Engineer: The target is the ATP-binding protein of a Streptococcus ABC transporter, possibly just one domain. Its site is a set of largely hydrophobic strands, bordered by helices and loops.

Target sequence: MKQVVAILPQENTVVADLKVNELLNFFQSIYLNSLSNQEIDVLLKFTDKQKEQLASKLSGGQKRLLSFVLALIGRPKILFLDEPTSAMDTSTRQHFWEVVDELKKNGVTIVYSSHYIEEVEHTADRILVLHKGELIRDTTPYAMRSEEQEKHFTIPLSYRAIVEDLPEATEIEIKQSALSFATKEASKVWQVLIHNGCTIEEIEVRNRTLLDSIFETVQE

Starting minibinder, 63 residues: SKPEELVKLIVELVRKYPKIDDARKVIEKTKDPETKEILEAFLEFFEEPGGYIDFILAIRYAQ

Computed backbone of the complex, before any changes:
Amino acid sequence: MKQVVAILPQENTVVADLKVNELLNFFQSIYLNSLSNQEIDVLLKFTDKQKEQLASKLSGGQKRLLSFVLALIGRPKILFLDEPTSAMDTSTRQHFWEVVDELKKNGVTIVYSSHYIEEVEHTADRILVLHKGELIRDTTPYAMRSEEQEKHFTIPLSYRAIVEDLPEATEIEIKQSALSFATKEASKVWQVLIHNGCTIEEIEVRNRTLLDSIFETVQE
Amino acid sequence: SKPEELVKLIVELVRKYPKIDDARKVIEKTKDPETKEILEAFLEFFEEPGGYIDFILAIRYAQ
């Protein structure tokens, strides 16, 4: 049996009450050209003890990684992954992306969903944003970095009057005890704030993010 | 290349057919078996009642 495509759904598939190695062997038997035991060991990084465990007794992150490796056994040309890292700790997530990088180098196409927008910014080659059944953004991390000239300031509310008089300040928002705004003229804004007694310890400045871009589009 | 062609196909489907029911009809008419299998898997992955819902779809591929 030759595999073209594999899907990793959001919820780990209910797996028969089998040991990890029994599942791996079963999936290897389905496909004409499956991953070898050595290839699986590199991808999964389970100990012999973990491979003797029932799959149902693995942690959530271990189950997710196992489900991901099972999807790879048939050597698919394209993968559809639904929130693949949601249950993973930091080290497992890093390993997952290293595997994805290797798959990409070998010509595999990976299409994935995520609610971790910062992760998508750092891991994707192309990003599609959908809102209410419409494609509202089709971009790349490179295009976003090339467009990133805006800075977002967060400062004490006591400087509100000064900022409201600044034509360079846009999207002015007040939340609790802080004032936030965007500007493409950060140096000019900083000079005005310093002149009026604002200190560097009072200021938070960040670059525009994919999240900011999405919110700007949706709020229209 | 083949990865770029697959990505183009997925993007065109998302762009042209914002409703899943409409996309399914086009996929049913697709004659190439491999292409049809990929598109059906994409819809299964992407399916929500009443159409596409707010989320971010990311693609990683070799150029």
């Amino acid at each position: 049996m030759k595999q073209v495509v594999a899907i990793l759904p959001q919820e780990n598939t209910v797996v028969a009450d089998l040991k990890v190695n029994e599942l791996l062997n079963f999936f290897q038997s389905i496909y004409l050209n499956s991953l070898s035991n050595q290839e699986i060991d590199v991808l999964l990084k389970f100990t012999d003890k973990q491979k003797e465990q029932l799959a149902s007794k693995l942690s959530g992150g271990q189950k997710r990684l196992l489900s991901f490796v099972l999807a790879l056994i048939g050597r698919p040309k394209i993968l559809f992954l639904d929130e693949p890292t949601s249950a993973m700790d930091t080290s497992t997530r890093q390993h997952f992306w290293e595997v994805v990088d290797e798959l990409k180098k070998n010509g595999v196409t990976i299409v994935y969903s995520s609610h971790y927008i910062e992760e998508v910014e750092h891991t994707a080659d192309r990003i599609l944003v959908l809102h209410k059944g419409e494609l509202i953004r089709d971009t790349t991390p490179y295009a976003m970095r090339s467009e990133e000239q805006e800075k977002h300031f967060t400062i004490p509310l006591s400087y509100r009057a000064i900022v409201e008089d600044l034509p360079e300040a846009t999207e002015i928002e007040i939340k609790q005890s802080a004032l936030s705004f965007a500007t493409k003229e950060a140096s000019k804004v900083w000079q005005v704030l310093i002149h009026n007694g604002c200190t560097i310890e009072e200021i938070e400045v960040r670059n525009r993010t994919l999240l900011d871009s999405i919110f700007e589009t949706v709020q229209e | 290349s083949k990865p770029e062609e697959l990505v183009k196909l997925i993007v065109e489907l998302v762009r042209k057919y914002p409703k899943i029911d409409d996309a399914r009809k086009v996929i049913e008419k697709t004659k190439d078996p491999e292409t049809k299998e990929i598109l059906e898997a994409f819809l299964e992955f992407f399916e929500e009642p009443g159409g596409y819902i707010d989320f971010i779809l990311a693609i990683r591929y070799a150029q």

Analyst: The binder meets that site with two helices and a strand. All structures and outcomes here are computed predictions, not measurements.

Engineer: What about isoleucine 53 to glutamate with arginine 60 to lysine? The loop isoleucine grazes target Leu130, while the strand arginine forms a salt bridge with target Asp101.

Analyst: Predicted affinity is higher, and this variant becomes the parent. Glutamate makes a backbone hydrogen bond with target Gly133. Lysine keeps the bridge and lies against target Val100, Asp101 and Lys104. Either replacement could be responsible.

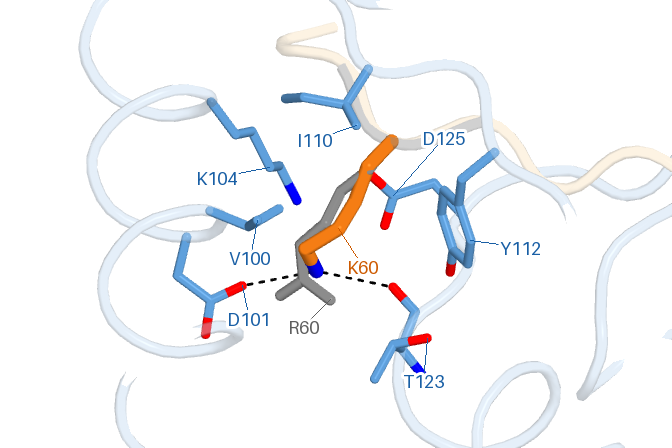
Arginine 60 to lysine, with the old side chain gray, the new one orange, and target residues, including Val100, Asp101 and Lys104, blue. Throughout, dashed lines are the polar contacts of just the one model drawn; the text follows the consensus of the predictions, so the two can differ.

Engineer: And glutamate 53 to asparagine with isoleucine 59 to tryptophan? The glutamate bonds to target Gly133, and the strand isoleucine rests on target Val111 and Leu128.

Analyst: Computed binding goes down sharply. Asparagine loses the backbone bond. Tryptophan adds contact with target Arg126, but binder Leu57 leaves target Val111, suggesting that the large ring crowds the strand.

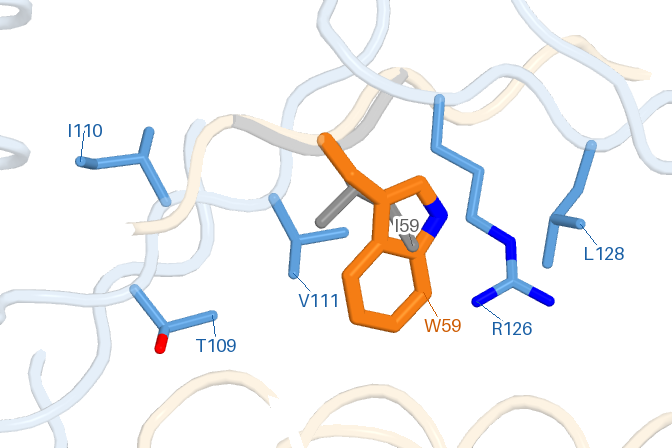
Isoleucine 59 to tryptophan, with target Val111, Arg126 and Leu128.

Engineer: In the third helix, binder Ile38 touches target Val4 and Ile78. What does isoleucine 38 to phenylalanine do?

Analyst: It lowers predicted affinity. The ring trades target Val4 for Phe80, which loses its contact with binder Ile10. The extra bulk may disturb how the two helices sit.

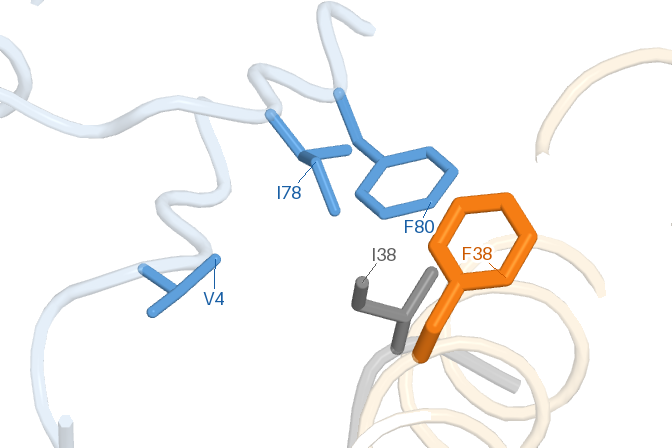
Isoleucine 38 to phenylalanine, with target Val4, Ile78 and Phe80.

Engineer: How about proline 18 to alanine with alanine 62 to isoleucine? These loop residues only brush target Gly133 and Lys104, respectively.

Analyst: Computed binding goes up, and both replacements carry forward. Isoleucine lies against target Lys104 and Lys105, whose long carbon chains can offer a hydrophobic surface. Binder Ala18 makes little contact, so the isoleucine is the likelier contributor, though no variant separates them.

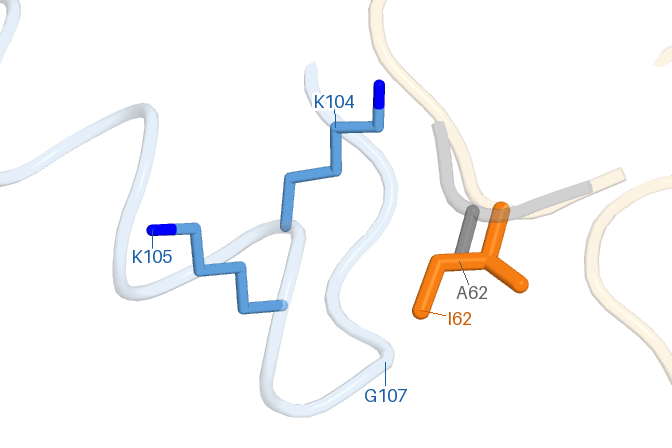
Alanine 62 to isoleucine, with target Lys104 and Lys105.

Engineer: Take aspartate 54 to serine, just before the strand. The aspartate hydrogen-bonds with target His115, His131 and Lys132.

Analyst: Predicted affinity is about the same, so the parent stays. Serine keeps both histidine bonds, which suggests that the charge and the bond to target Lys132 are dispensable.

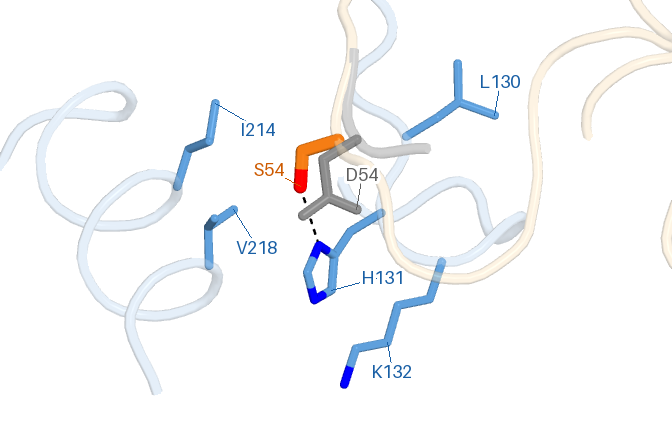
Aspartate 54 to serine, with target His131 and Lys132.

Engineer: What of isoleucine 56 to lysine with isoleucine 59 to tryptophan? Along the strand, the former contacts target Ile117 and Val120, the latter target Val111.

Analyst: Predicted affinity is far lower. The binder cannot be placed reliably, so its contacts are unknown. A charge among hydrophobic residues is plausibly costly, and both variants with this tryptophan fare badly, but neither replacement is isolated.

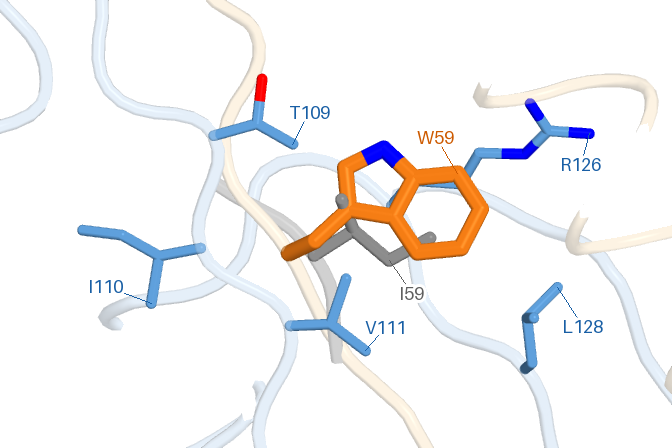
Isoleucine 59 to tryptophan, with target Thr109, Val111 and Leu128.

Engineer: And proline 3 to histidine? At the start of the first helix, the proline skims target Gly107 and Thr109.

Analyst: Computed binding hardly moves, and the parent is kept. Histidine hydrogen-bonds to the backbone of target Gly107, but such a peripheral bond may merely replace one with water.

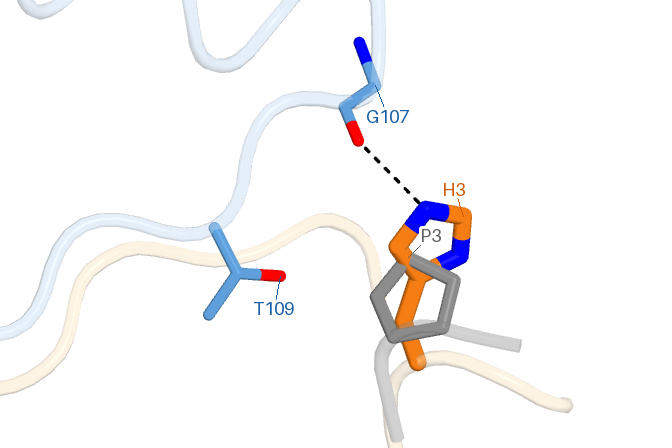
Proline 3 to histidine, with target Gly107 and Thr109.

Engineer: Consider glutamate 53 to serine with lysine 60 to arginine. In this parent the glutamate only grazes the target around Gly133, while the lysine pairs with target Asp101.

Analyst: Predicted affinity stays level, so neither is adopted. Serine also makes little contact, and arginine preserves the salt bridge. Either positive side chain seems to serve.

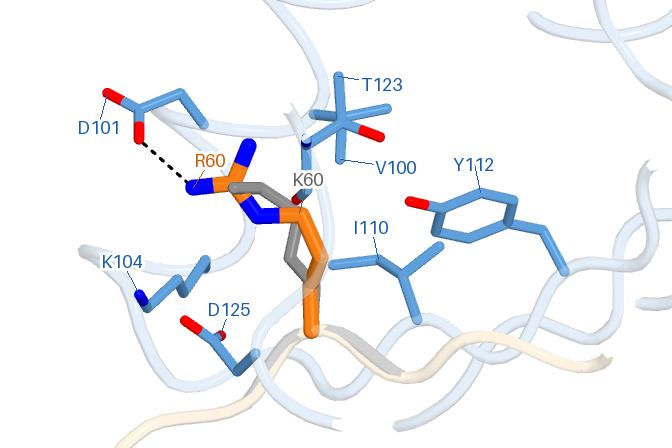
Lysine 60 to arginine, with target Asp101, Lys104 and Thr123.

Engineer: Midway along the strand, binder Ala58 faces target Tyr112 and Val120. What happens with alanine 58 to leucine?

Analyst: Computed binding goes down. Leucine also reaches target Ala124 and Ile127, but binder Ile56 loses target Ile117. The space probably suits a small side chain, with a larger one shifting its neighbors.

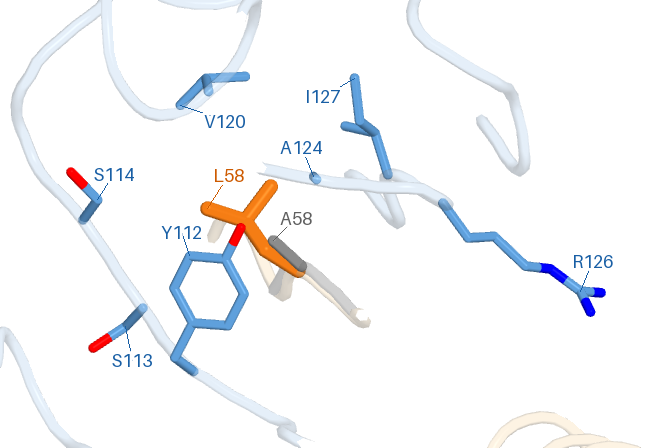
Alanine 58 to leucine, with target Tyr112, Val120, Ala124 and Ile127.

Engineer: In the first helix, what about arginine 15 to asparagine with tyrosine 17 to phenylalanine? The arginine touches target Leu135 and pairs with target Asp138, while the tyrosine brushes target Gly133.

Analyst: This variant has lower predicted affinity. The short, neutral asparagine loses the salt bridge and scarcely reaches target Leu135. That is the likelier cause, since phenylalanine stays as peripheral as tyrosine.

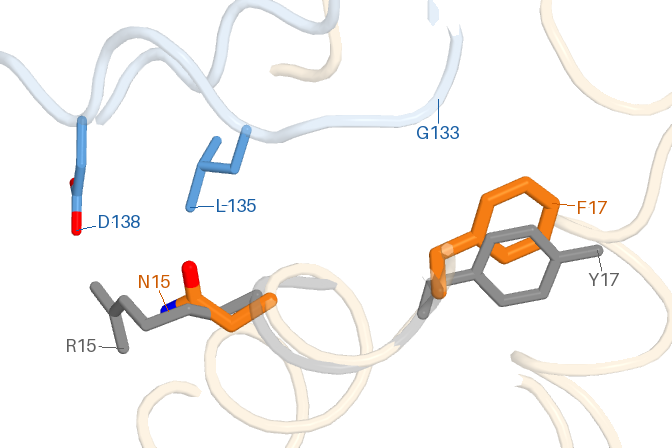
Arginine 15 to asparagine and tyrosine 17 to phenylalanine, with target Gly133, Leu135 and Asp138.

Engineer: And phenylalanine 55 to glutamine with lysine 60 to arginine? The strand phenylalanine rests on target His115 and Leu130, and the lysine bridges to target Asp101.

Analyst: Computed binding is essentially unchanged, and the parent stands. Glutamine retains the backbone bond and packing with target Leu130, while arginine adds a bridge to target Asp125. The ring looks optional, unless the arginine offsets its loss.

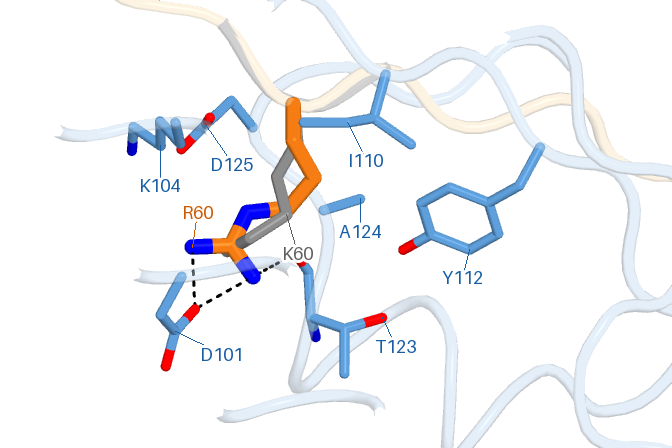
Lysine 60 to arginine, with target Asp101, Tyr112 and Asp125.

Engineer: How does valine 11 to tryptophan with isoleucine 62 to tyrosine fare? The helix valine sits on target Arg126 and Leu128, the isoleucine on target Lys104 and Lys105.

Analyst: Predicted affinity is much lower. Tryptophan extends to target Asp138, binder Arg15 comes off target Leu135, and tyrosine misses target Lys105. Crowding under the helix, poorer packing at the tail, or both could explain it.

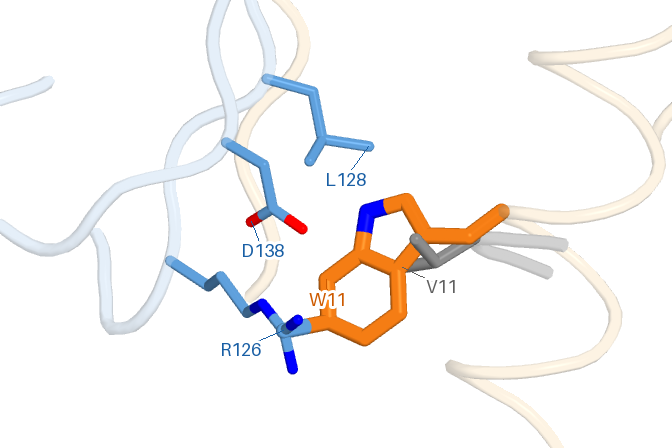
Valine 11 to tryptophan, with target Arg126, Leu128 and Asp138.

Engineer: In the third helix, take alanine 41 to phenylalanine with phenylalanine 45 to isoleucine. The alanine touches target Val5 and Phe80, and the existing phenylalanine covers target Phe80, Leu81 and Asp82.

Analyst: Computed binding goes down steeply. The new ring adds target Ile7, but isoleucine keeps only target Phe80. Moving the bulk may overfill one spot while emptying another.

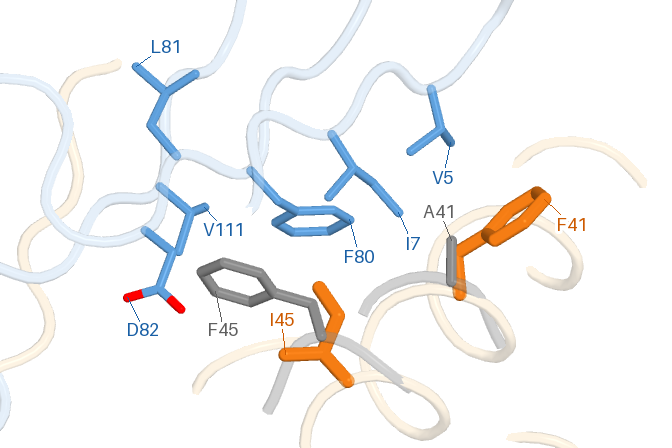
Alanine 41 to phenylalanine and phenylalanine 45 to isoleucine, with target Ile7, Phe80, Leu81 and Asp82.

Engineer: What about isoleucine 56 to histidine, where the strand meets target Ile117 and Val120?

Analyst: There is little change in predicted affinity, so isoleucine stays. Histidine keeps those contacts, reaches target Val129 and Leu210, and adds a hydrogen bond to target Ser114. The cost of burying a polar ring may cancel those gains.

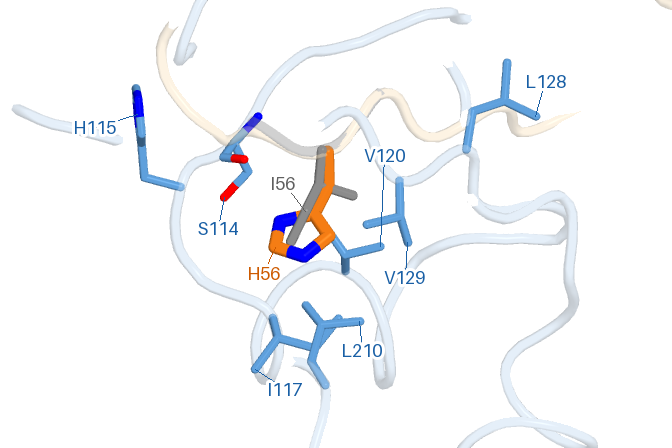
Isoleucine 56 to histidine, with target Ser114, Ile117, Val120 and Val129.

Engineer: And leucine 57 to arginine? This strand leucine nestles among target Val111, Ser113 and Leu128.

Analyst: Predicted affinity is far lower, with no dependable bound arrangement to inspect. Arginine probably forces an unpaired charge into a mostly hydrophobic space.

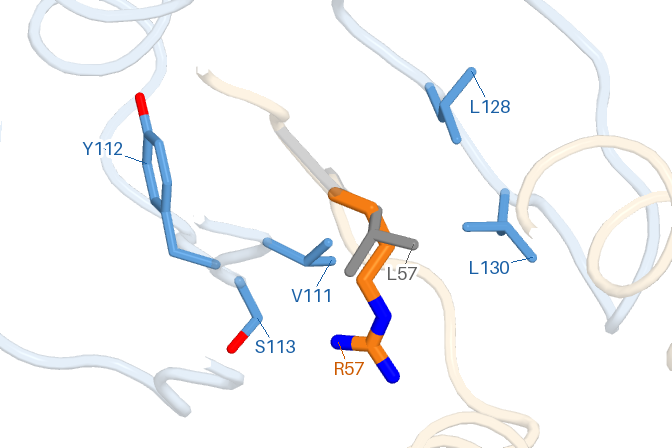
Leucine 57 to arginine, with target Val111, Ser113 and Leu128.

Engineer: What does phenylalanine 55 to histidine do, given the ring's contacts with target His115 and Leu130?

Analyst: Computed binding holds steady, leaving the parent in place. Like glutamine, histidine loses target His115 but keeps the backbone bond and packing with target Leu130, which appear to matter more.

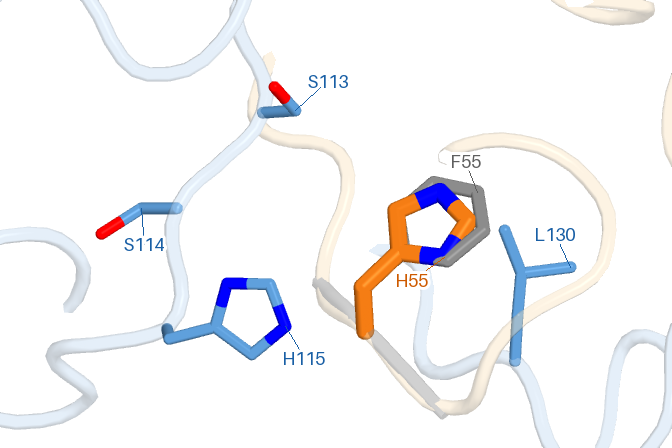
Phenylalanine 55 to histidine, with target His115 and Leu130.

Engineer: Consider isoleucine 56 to methionine with tyrosine 61 to lysine. The isoleucine contacts target Ile117 and Val120, and the tyrosine, just past the strand, lies on target Thr109 and Asp125.

Analyst: Computed binding goes down a long way. Methionine touches more of the target, including Tyr116 and Leu211, while lysine keeps only the backbone bond to target Asp125. Losing the tyrosine's packing may be the cost, though methionine could share the blame.

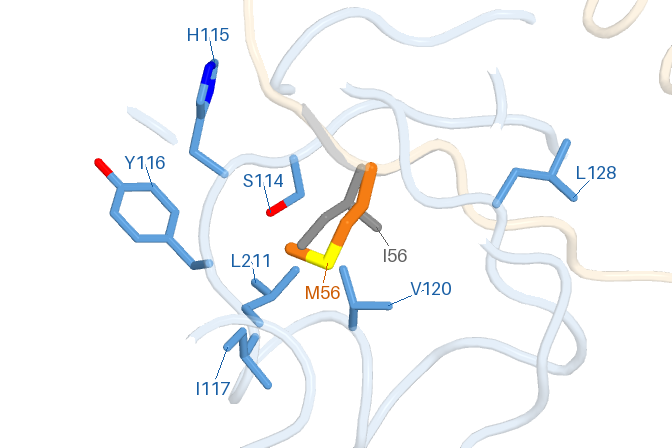
Isoleucine 56 to methionine, with target Tyr116, Ile117, Val120 and Leu211.

Engineer: And proline 49 to valine? That proline, in the third helix, has no consistent contact with the target.

Analyst: Predicted affinity is higher, so the replacement is kept. Valine rests against target Asp82, and binder Ile38 gains target Val5. The added packing may help, as may freeing the helix from proline's backbone constraint.

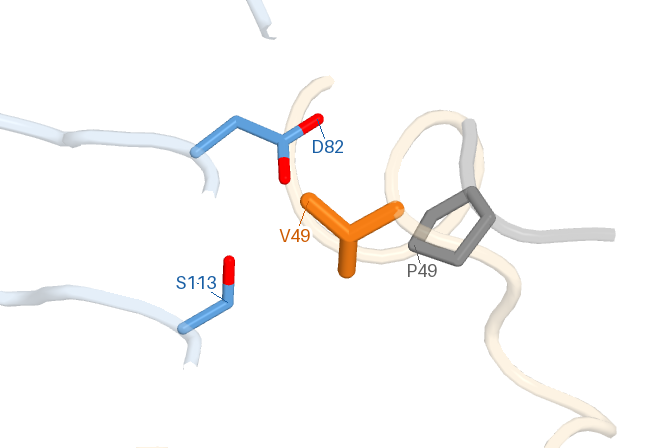
Proline 49 to valine, with target Asp82 and Ser113.

Engineer: Which design is best overall?

Analyst: That variant, whose predicted affinity is far higher than the starting design's. It carries Ala18, Val49, Glu53, Lys60 and Ile62.

Its sequence: SKPEELVKLIVELVRKYAKIDDARKVIEKTKDPETKEILEAFLEFFEEVGGYEDFILAIKYIQ

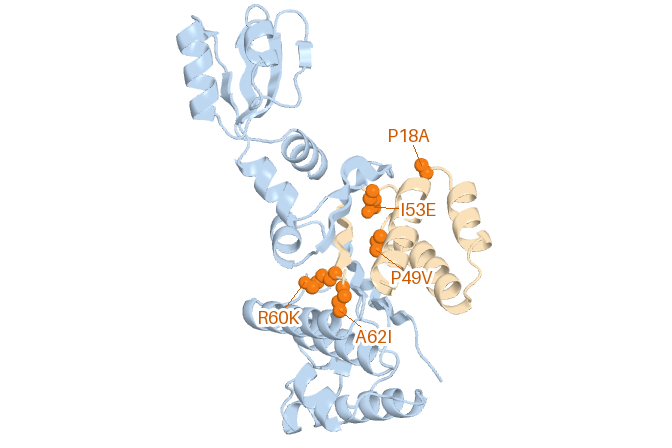
The final complex, with the target pale blue, the binder pale orange and side chains that differ from the start as orange spheres.

Engineer: So what does this target want from a binder?

Analyst: The predictions favor a strand at binder positions 55 to 60 that pairs its backbone with target strands on both sides. Along it, they favor hydrophobic Leu57, small Ala58 and probably Ile59, with an uncharged residue at 56 and lysine or arginine at 60 facing target Asp101. Binder Tyr61 and Ile62 appear to extend the packing, while positions 54 and 55 accept polar alternatives.

On the binder's helices, they favor aliphatic Ile38 and Val49. Paired replacements suggest, less firmly, compact side chains at 11 and 41, an aromatic ring at 45, and Arg15 opposite target Asp138. They disfavor charge at binder position 57 and possibly 56, and extra bulk where the fit is already close, even when it adds contacts.